Q: The target is the ribonuclease P protein component from Streptococcus.

Target sequence: MKKTHRVKSDKDFKAIFDYGKSAANRHFVLYYLDKNYPHYRVGLSVSKKLGNAVVRNNIKRKIRHAFMELSQDIDHKDYVIIARKGVENLDYQAIKKNMIHVFSIAKCYSKKG

Starting minibinder sequence: MTAEETLRYVLLGFAQVQFIYALGGDQESKVIDIVEEAEKEEDLEAIYRVLMRRLSRLRRSSPLSRRQRRRGRRALRKLRRKFRELEREARRLQ

Modelled complex:
């Protein structure tokens, strides 16, 4: 994932949390906010309670990879994806499935075909 | 997962995000513990009551600054509004 497609600043996170809409399922909380530019940005939040740095980085890597695979079917908005307890036990396919589900609840996912 | 279960997870996730942001990262573990306790409840109103009670207590705890307490009060108001929104949605599903 390109660095320009990442939400990094505290100000950007704050705007999304203050003004964005939210959806959730068992494994993810998703915040999303419409913006006036033609691409998405994604921030990830993985609590220290989910594991040590190695475990958290592994979770982040899986989420980023799943998002990249799904991105053609996802609306271009600012997103924050918050991992909930239990995500640390999911393999890649389960993470991807749960991401499709939460983006569908948000009405931000439309499979092209 | 049912539409009703979705509303419960939305409330829990909203509380977690808003209060970690309002109170700061040093309170993250306590906020998550409260959310996990509330998740044990079986319906939306019961979850809300646990969240309001425990997060209100946390907001008033002695190590927090005046700014953190003020942000916590605002987050409690947001949580109440969110609960009312989700409660309306739950009734619409009936």

A: All structures and binding outcomes here are predicted by computer, not measured experimentally.

Q: Binder Met1 rests against target Asn25 and His101, and binder Gln16 grazes target Ile82. If we change methionine 1 to glutamine and glutamine 16 to phenylalanine, does binding suffer?

A: Yes, predicted binding suffers greatly, so the start remains the running best. No reliable bound structure emerges to show which substitution is responsible.

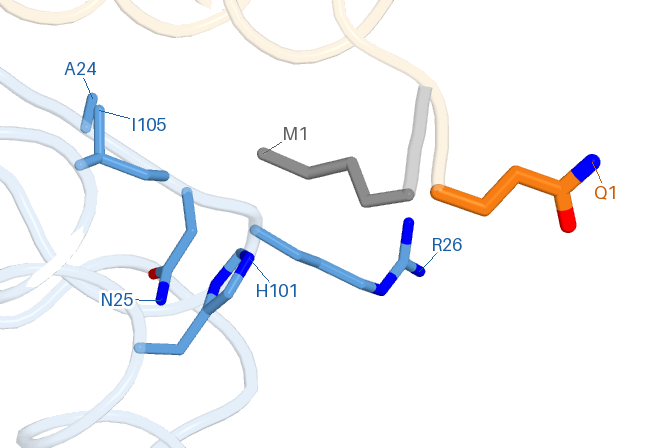
Methionine 1 to glutamine, overlaid on the earlier pose near target Asn25 and His101, with the old side chain gray, the new one orange and target residues blue. In every panel, a dashed line is a polar contact in that particular model; the description keeps to bonds found in a majority of the models.

Q: Binder Val10 touches target Ala23, and binder Lys78 forms a salt bridge with target Asp18. Would skipping valine 10 to phenylalanine with lysine 78 to arginine mean missing a better binder?

A: No, skip it; predicted binding declines. Phe10 adds target Ala24, and Arg78 keeps the bridge but sits near the similarly charged target Lys14. That repulsion may contribute, as may lost packing on target His101 and Ile105.

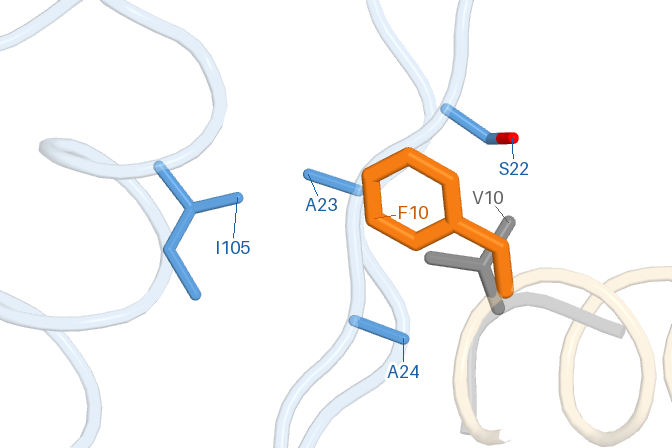
Valine 10 to phenylalanine, beside target Ala23 and Ala24.

Q: Binder Phe14 brushes target Ser22 and Tyr31, while binder Glu39 pairs with target Arg84. What do phenylalanine 14 to tryptophan and glutamate 39 to phenylalanine do to the strength of the complex?

A: They weaken it in the model and are dropped. Trp14 gains nothing, Phe39 cannot form the salt bridge, and binder Tyr9 also loses contact with target Arg84. The looser hold on that arginine is a plausible cause.

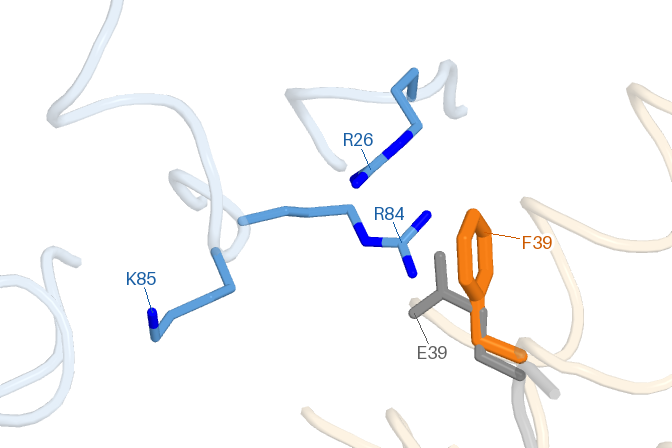
Glutamate 39 to phenylalanine, near target Arg26 and Arg84.

Q: Binder Met1 lies against target Asn25 and His101; binder Leu76, in helix 4, has no lasting target contact. Would a design with methionine 1 to glutamate and leucine 76 to alanine bind less well than the running best?

A: No, it is predicted to bind better and becomes the running best. Glu1 keeps both contacts and adds a hydrogen bond to the backbone of target Arg26. That bond may help, as may alanine's preference for helices, but the effects cannot be separated.

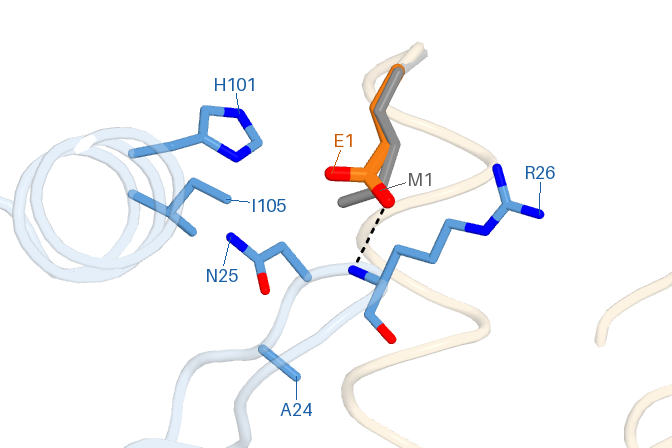
Methionine 1 to glutamate, with target Asn25, Arg26 and His101.

Q: Binder Val10 meets target Ala23. In binder helix 4, Arg71 has no regular partner and Lys82 skims target Ser22. If we change valine 10 to phenylalanine, arginine 71 to lysine and lysine 82 to tyrosine, does binding suffer?

A: No, computed binding improves, and all three carry forward. Phe10 spans target Ala23, Ala24 and Ile105, while the other two add no contacts and binder Glu28 loses its hydrogen bond to target Ser47. The ring may cover this nonpolar patch better than valine. In the earlier, weaker Phe10 design it does not reach target Ile105, so context seems to matter.

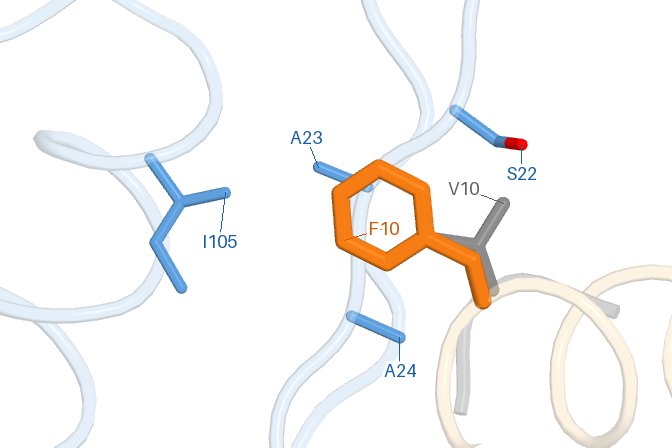
Valine 10 to phenylalanine, with target Ala23, Ala24 and Ile105.

Q: Binder Phe10 now covers that patch, binder Phe14 grazes target Ser22 and Tyr31, and binder Glu36 just reaches target Lys85. I'm tempted to drop the design with phenylalanine 10 to leucine, phenylalanine 14 to arginine and glutamate 36 to aspartate. Would I miss a better binder?

A: No, drop it; predicted binding falls sharply. Leu10 trades target Ile105 for Ser22, Arg14 leans on target Tyr31, and Asp36 brushes target Lys49. Despite some new packing elsewhere, binder Thr6, Tyr9 and Gln18 lose contacts, suggesting that helix 1 sits less well.

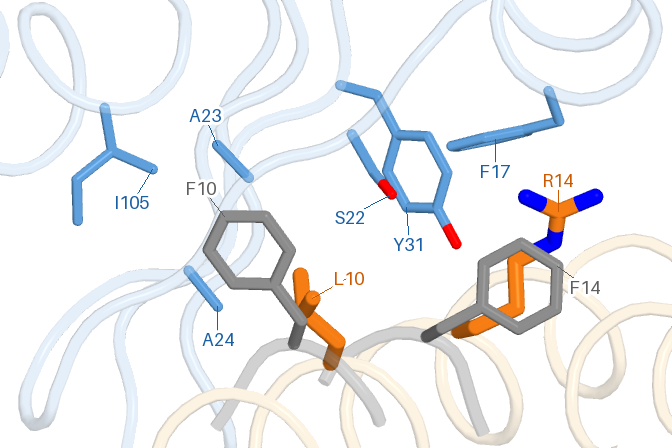
Phenylalanine 10 to leucine and phenylalanine 14 to arginine, near target Ala23, Tyr31 and Ile105.

Q: Binder Glu1 touches target Asn25 and His101, binder Glu41 lies in a loop without steady target contact, and binder Lys78 now only skims target Phe17 and Asp18. What do glutamate 1 to methionine, glutamate 41 to arginine and lysine 78 to arginine do to the complex?

A: They are predicted to strengthen it, giving a new running best. Met1 touches only target Asn25, and Arg41 stays unengaged. Arg78 packs against target Asp18, forms a salt bridge with it, and hydrogen-bonds to the target backbone at Phe17 and Asp18. Its broad, donor-rich tip probably helps, though it is not tested alone. In the earlier, weaker Arg78 design, it lacks those backbone bonds and lies near target Lys14.

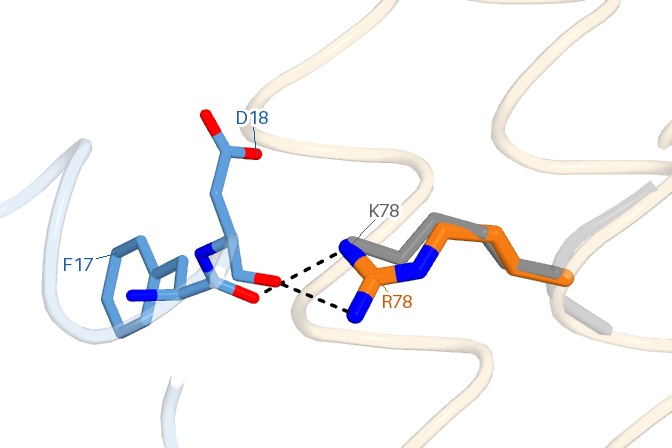
Lysine 78 to arginine, beside target Phe17 and Asp18.

Q: Binder Tyr9 lies across target Ala24, Asn25, Arg26 and Arg84. Binder Phe14 brushes target Ser22 and Tyr31, and binder Ile32 rests on target Lys49. If we change tyrosine 9 to phenylalanine, phenylalanine 14 to glutamine and isoleucine 32 to lysine, does binding suffer?

A: Yes, severely in the prediction, so the running best stands. Without a dependable pose, the missing hydroxyl and a positive charge beside target Lys49 are only suspects.

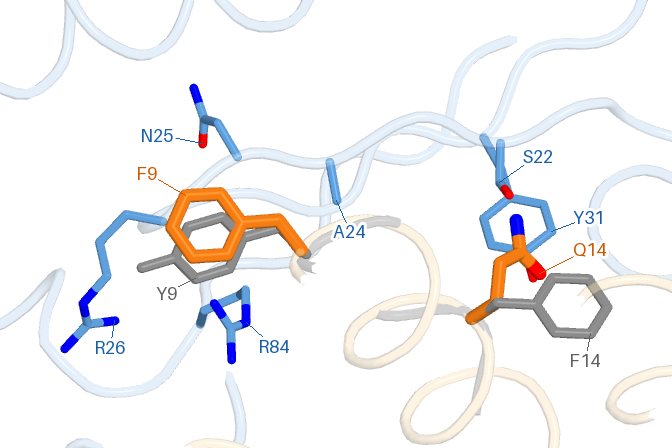
Tyrosine 9 to phenylalanine and phenylalanine 14 to glutamine, overlaid on the earlier pose near target Arg26, Tyr31 and Arg84.

Q: Binder Phe10 covers target Ala23, Ala24 and Ile105, and binder Arg74 forms a salt bridge with target Asp18. Would leaving out phenylalanine 10 to methionine with arginine 74 to asparagine cost me a better binder?

A: No, leave it out; modelled binding declines. Met10 misses target Ile105, and neutral Asn74 gives up the bridge. These losses probably outweigh a new hydrogen bond between binder Tyr82 and target Ser22.

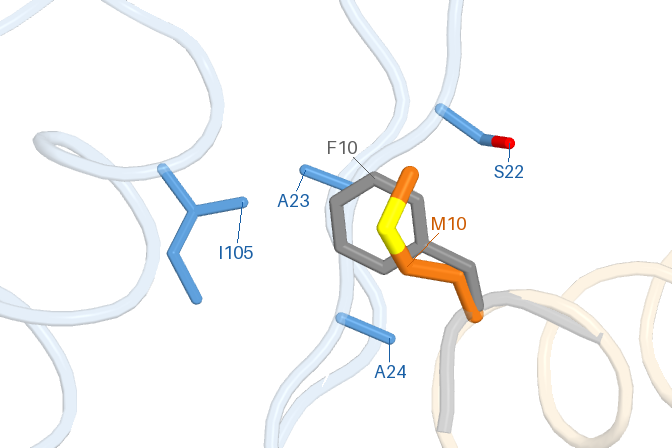
Phenylalanine 10 to methionine, with target Ala23, Ala24 and Ile105.

Q: Binder Phe10 holds the same patch, binder Phe14 grazes target Ser22 and Tyr31, and binder Arg78 grips target Phe17 and Asp18. How do phenylalanine 10 to tryptophan, phenylalanine 14 to tyrosine and arginine 78 to asparagine affect the complex?

A: They greatly weaken the predicted complex, and none is kept. Trp10 retains the patch and bonds to the backbone of target Ala24, while Tyr14 settles against target Tyr31. But Asn78 loses contact, binder Arg74 loses its bridge, and binder Gln18 no longer bonds to target Tyr31. Extra aromatic contact apparently cannot offset these polar losses.

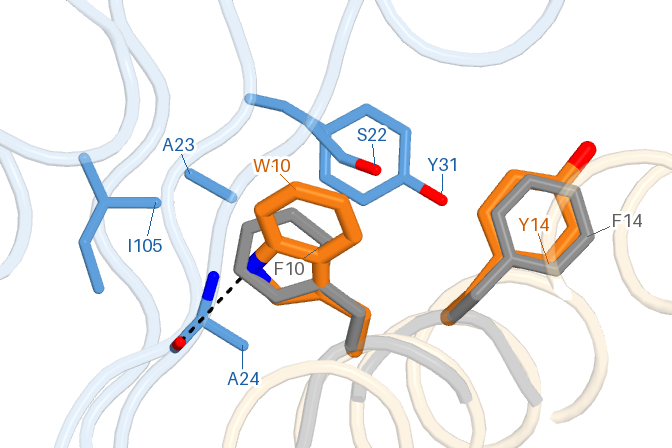
Phenylalanine 10 to tryptophan and phenylalanine 14 to tyrosine, near target Ala24, Tyr31 and Ile105.

Q: Binder Gly13 just reaches target Val29, and binder Gln18 hydrogen-bonds to target Tyr31 and the backbone of target Phe17. Would a design with glycine 13 to isoleucine and glutamine 18 to phenylalanine bind less well than the running best?

A: Yes, it is expected to bind far less well and is set aside. Its placement is uncertain, but phenylalanine's side chain cannot make those bonds, and isoleucine may crowd the target's strand.

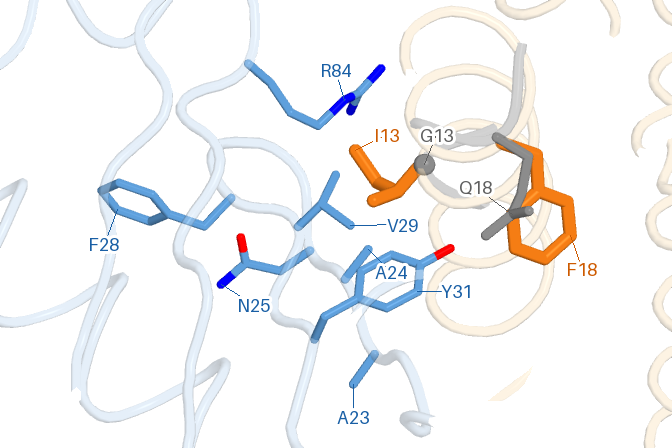
Glycine 13 to isoleucine and glutamine 18 to phenylalanine, overlaid on the earlier pose near target Val29 and Tyr31.

Q: Binder Gly13 sits by target Val29, and binder Glu28, in helix 2, touches target Ser47. If we change glycine 13 to arginine and glutamate 28 to leucine, does binding suffer?

A: Yes, predicted binding drops steeply, with no trustworthy pose, and neither is kept. Both bulky replacements for Gly13 appear in much weaker designs, suggesting limited room, although neither is tested alone.

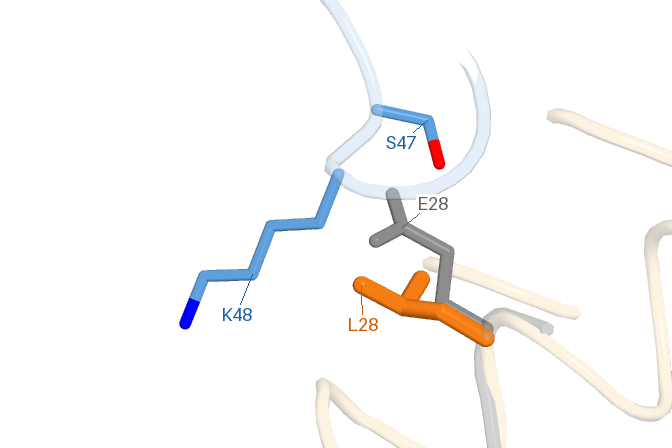
Glutamate 28 to leucine, overlaid on the earlier pose beside target Ser47 and Lys48.

Q: Binder Leu12 lightly touches target Arg84, binder Phe14 skims target Ser22 and Tyr31, and binder Tyr82 grazes target Ser22. Would I miss a better binder by dropping the design with leucine 12 to proline, phenylalanine 14 to asparagine and tyrosine 82 to lysine?

A: No, drop it; computed binding is far poorer, with no clear bound arrangement. Proline lacks the backbone hydrogen that a helix needs, so it may disrupt helix 1.

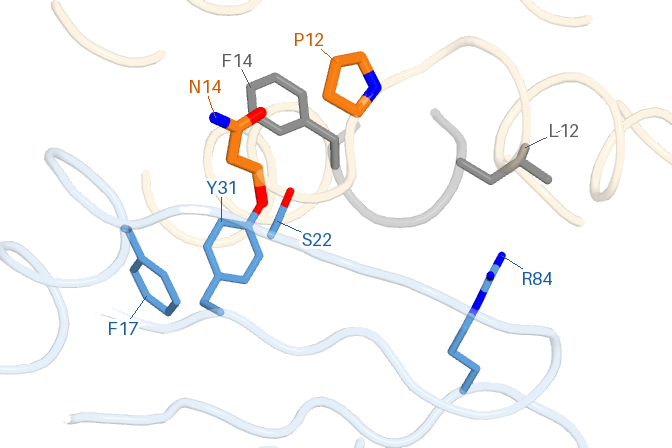
Phenylalanine 14 to asparagine and leucine 12 to proline, with target Ser22, Tyr31 and Arg84.

Q: Binder Val17 nestles among target Phe17, Val29, Tyr31 and Ile82. Binder Phe14 brushes target Ser22 and Tyr31, and binder Glu28 meets target Ser47. What do phenylalanine 14 to glutamine, valine 17 to alanine and glutamate 28 to leucine do to the complex?

A: They weaken it greatly in the model, leaving no convincing pose, and are discarded. Alanine may underfill the hydrophobic cluster, but the other two substitutions also occur in other much weaker designs.

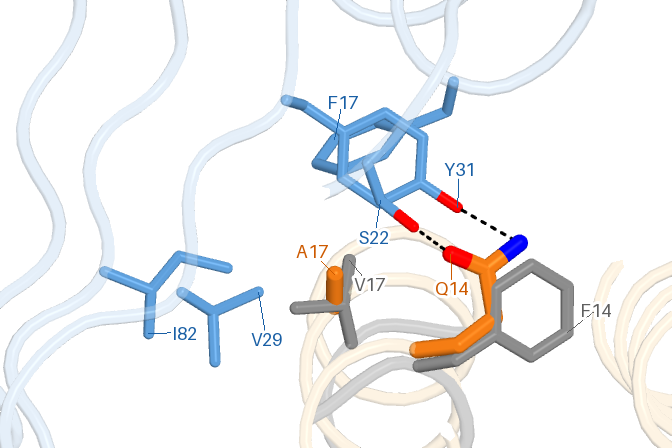
Valine 17 to alanine and phenylalanine 14 to glutamine, near target Phe17, Val29, Tyr31 and Ile82.

Q: Binder Gln16 grazes target Ile82, and binder Arg78 bonds to target Phe17 and Asp18. Would a design with glutamine 16 to glutamate and arginine 78 to lysine bind less well than the running best?

A: Yes, far less well by prediction, so neither carries forward. No reliable contacts explain it. Earlier designs dock with Lys78, so a new charge near nonpolar target Ile82 may be part of the cost.

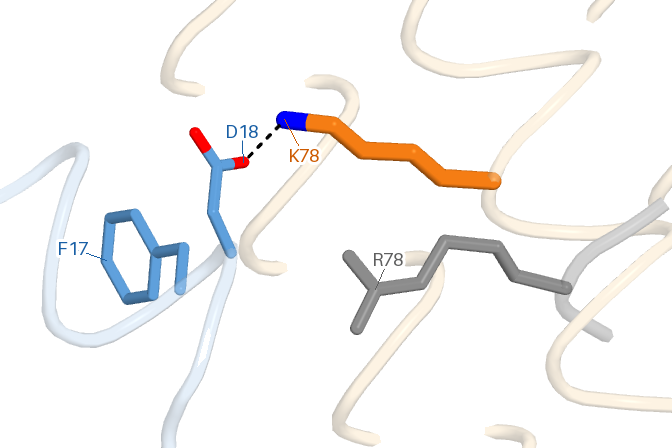
Arginine 78 to lysine, with target Phe17 and Asp18.

Q: Binder Ser29 and Ile32 lie against target Lys49, and binder Tyr82 skims target Ser22. If we change serine 29 to alanine, isoleucine 32 to aspartate and tyrosine 82 to lysine, does binding suffer?

A: Yes, predicted binding suffers heavily, with no settled pose, and the running best stays. Aspartate might seem a natural partner for lysine, yet designs with either charge at binder position 32 fare badly. Packing against lysine's hydrocarbon stem may matter more, though accompanying substitutions cloud that inference.

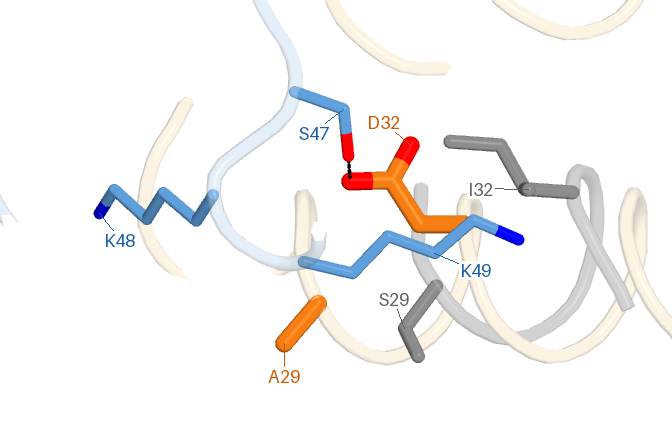
Isoleucine 32 to aspartate and serine 29 to alanine, near target Ser47, Lys48 and Lys49.

Q: Which design is best overall?

A: The one carrying valine 10 to phenylalanine, glutamate 41 to arginine, arginine 71 to lysine, leucine 76 to alanine, lysine 78 to arginine and lysine 82 to tyrosine, with Met1 restored. It is predicted to bind far better than the start, through a confidently modelled interface.

Its sequence: MTAEETLRYFLLGFAQVQFIYALGGDQESKVIDIVEEAEKREDLEAIYRVLMRRLSRLRRSSPLSRRQRRKGRRAARRLRRYFRELEREARRLQ

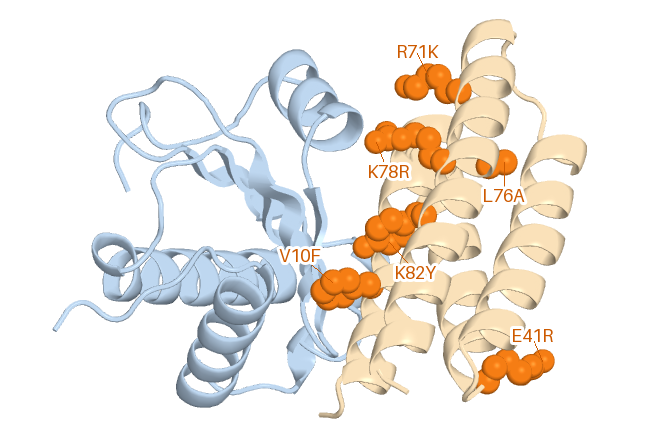
The final complex, with the target pale blue, the binder pale orange and side chains that differ from the start as orange spheres.

Q: What does this target want from a binder?

A: The predictions favor a closely fitted helix 1. Binder Phe10 covers target Ala23, Ala24 and Ile105, and binder Val17 fills the hydrophobic cluster around target Phe17 and Tyr31, where binder Gln18 supplies hydrogen bonds. Aromatic binder Tyr9 and Tyr21 flank them, reaching target Arg84 and Lys14 respectively.

They also favor complementary charges: binder Arg74 and Arg78 at target Asp18, binder Asp33 at target Lys49, and binder Glu39 at target Arg84, with binder Ile32 staying nonpolar.

They disfavor designs that remove those polar partners or give the binder proline at 12, bulk at 13, a smaller residue at 17 or charge at 32. Every design replacing binder Phe10, Phe14 or Gln16 is also predicted to bind worse. Because the substitutions come in groups, each single-position preference remains an inference.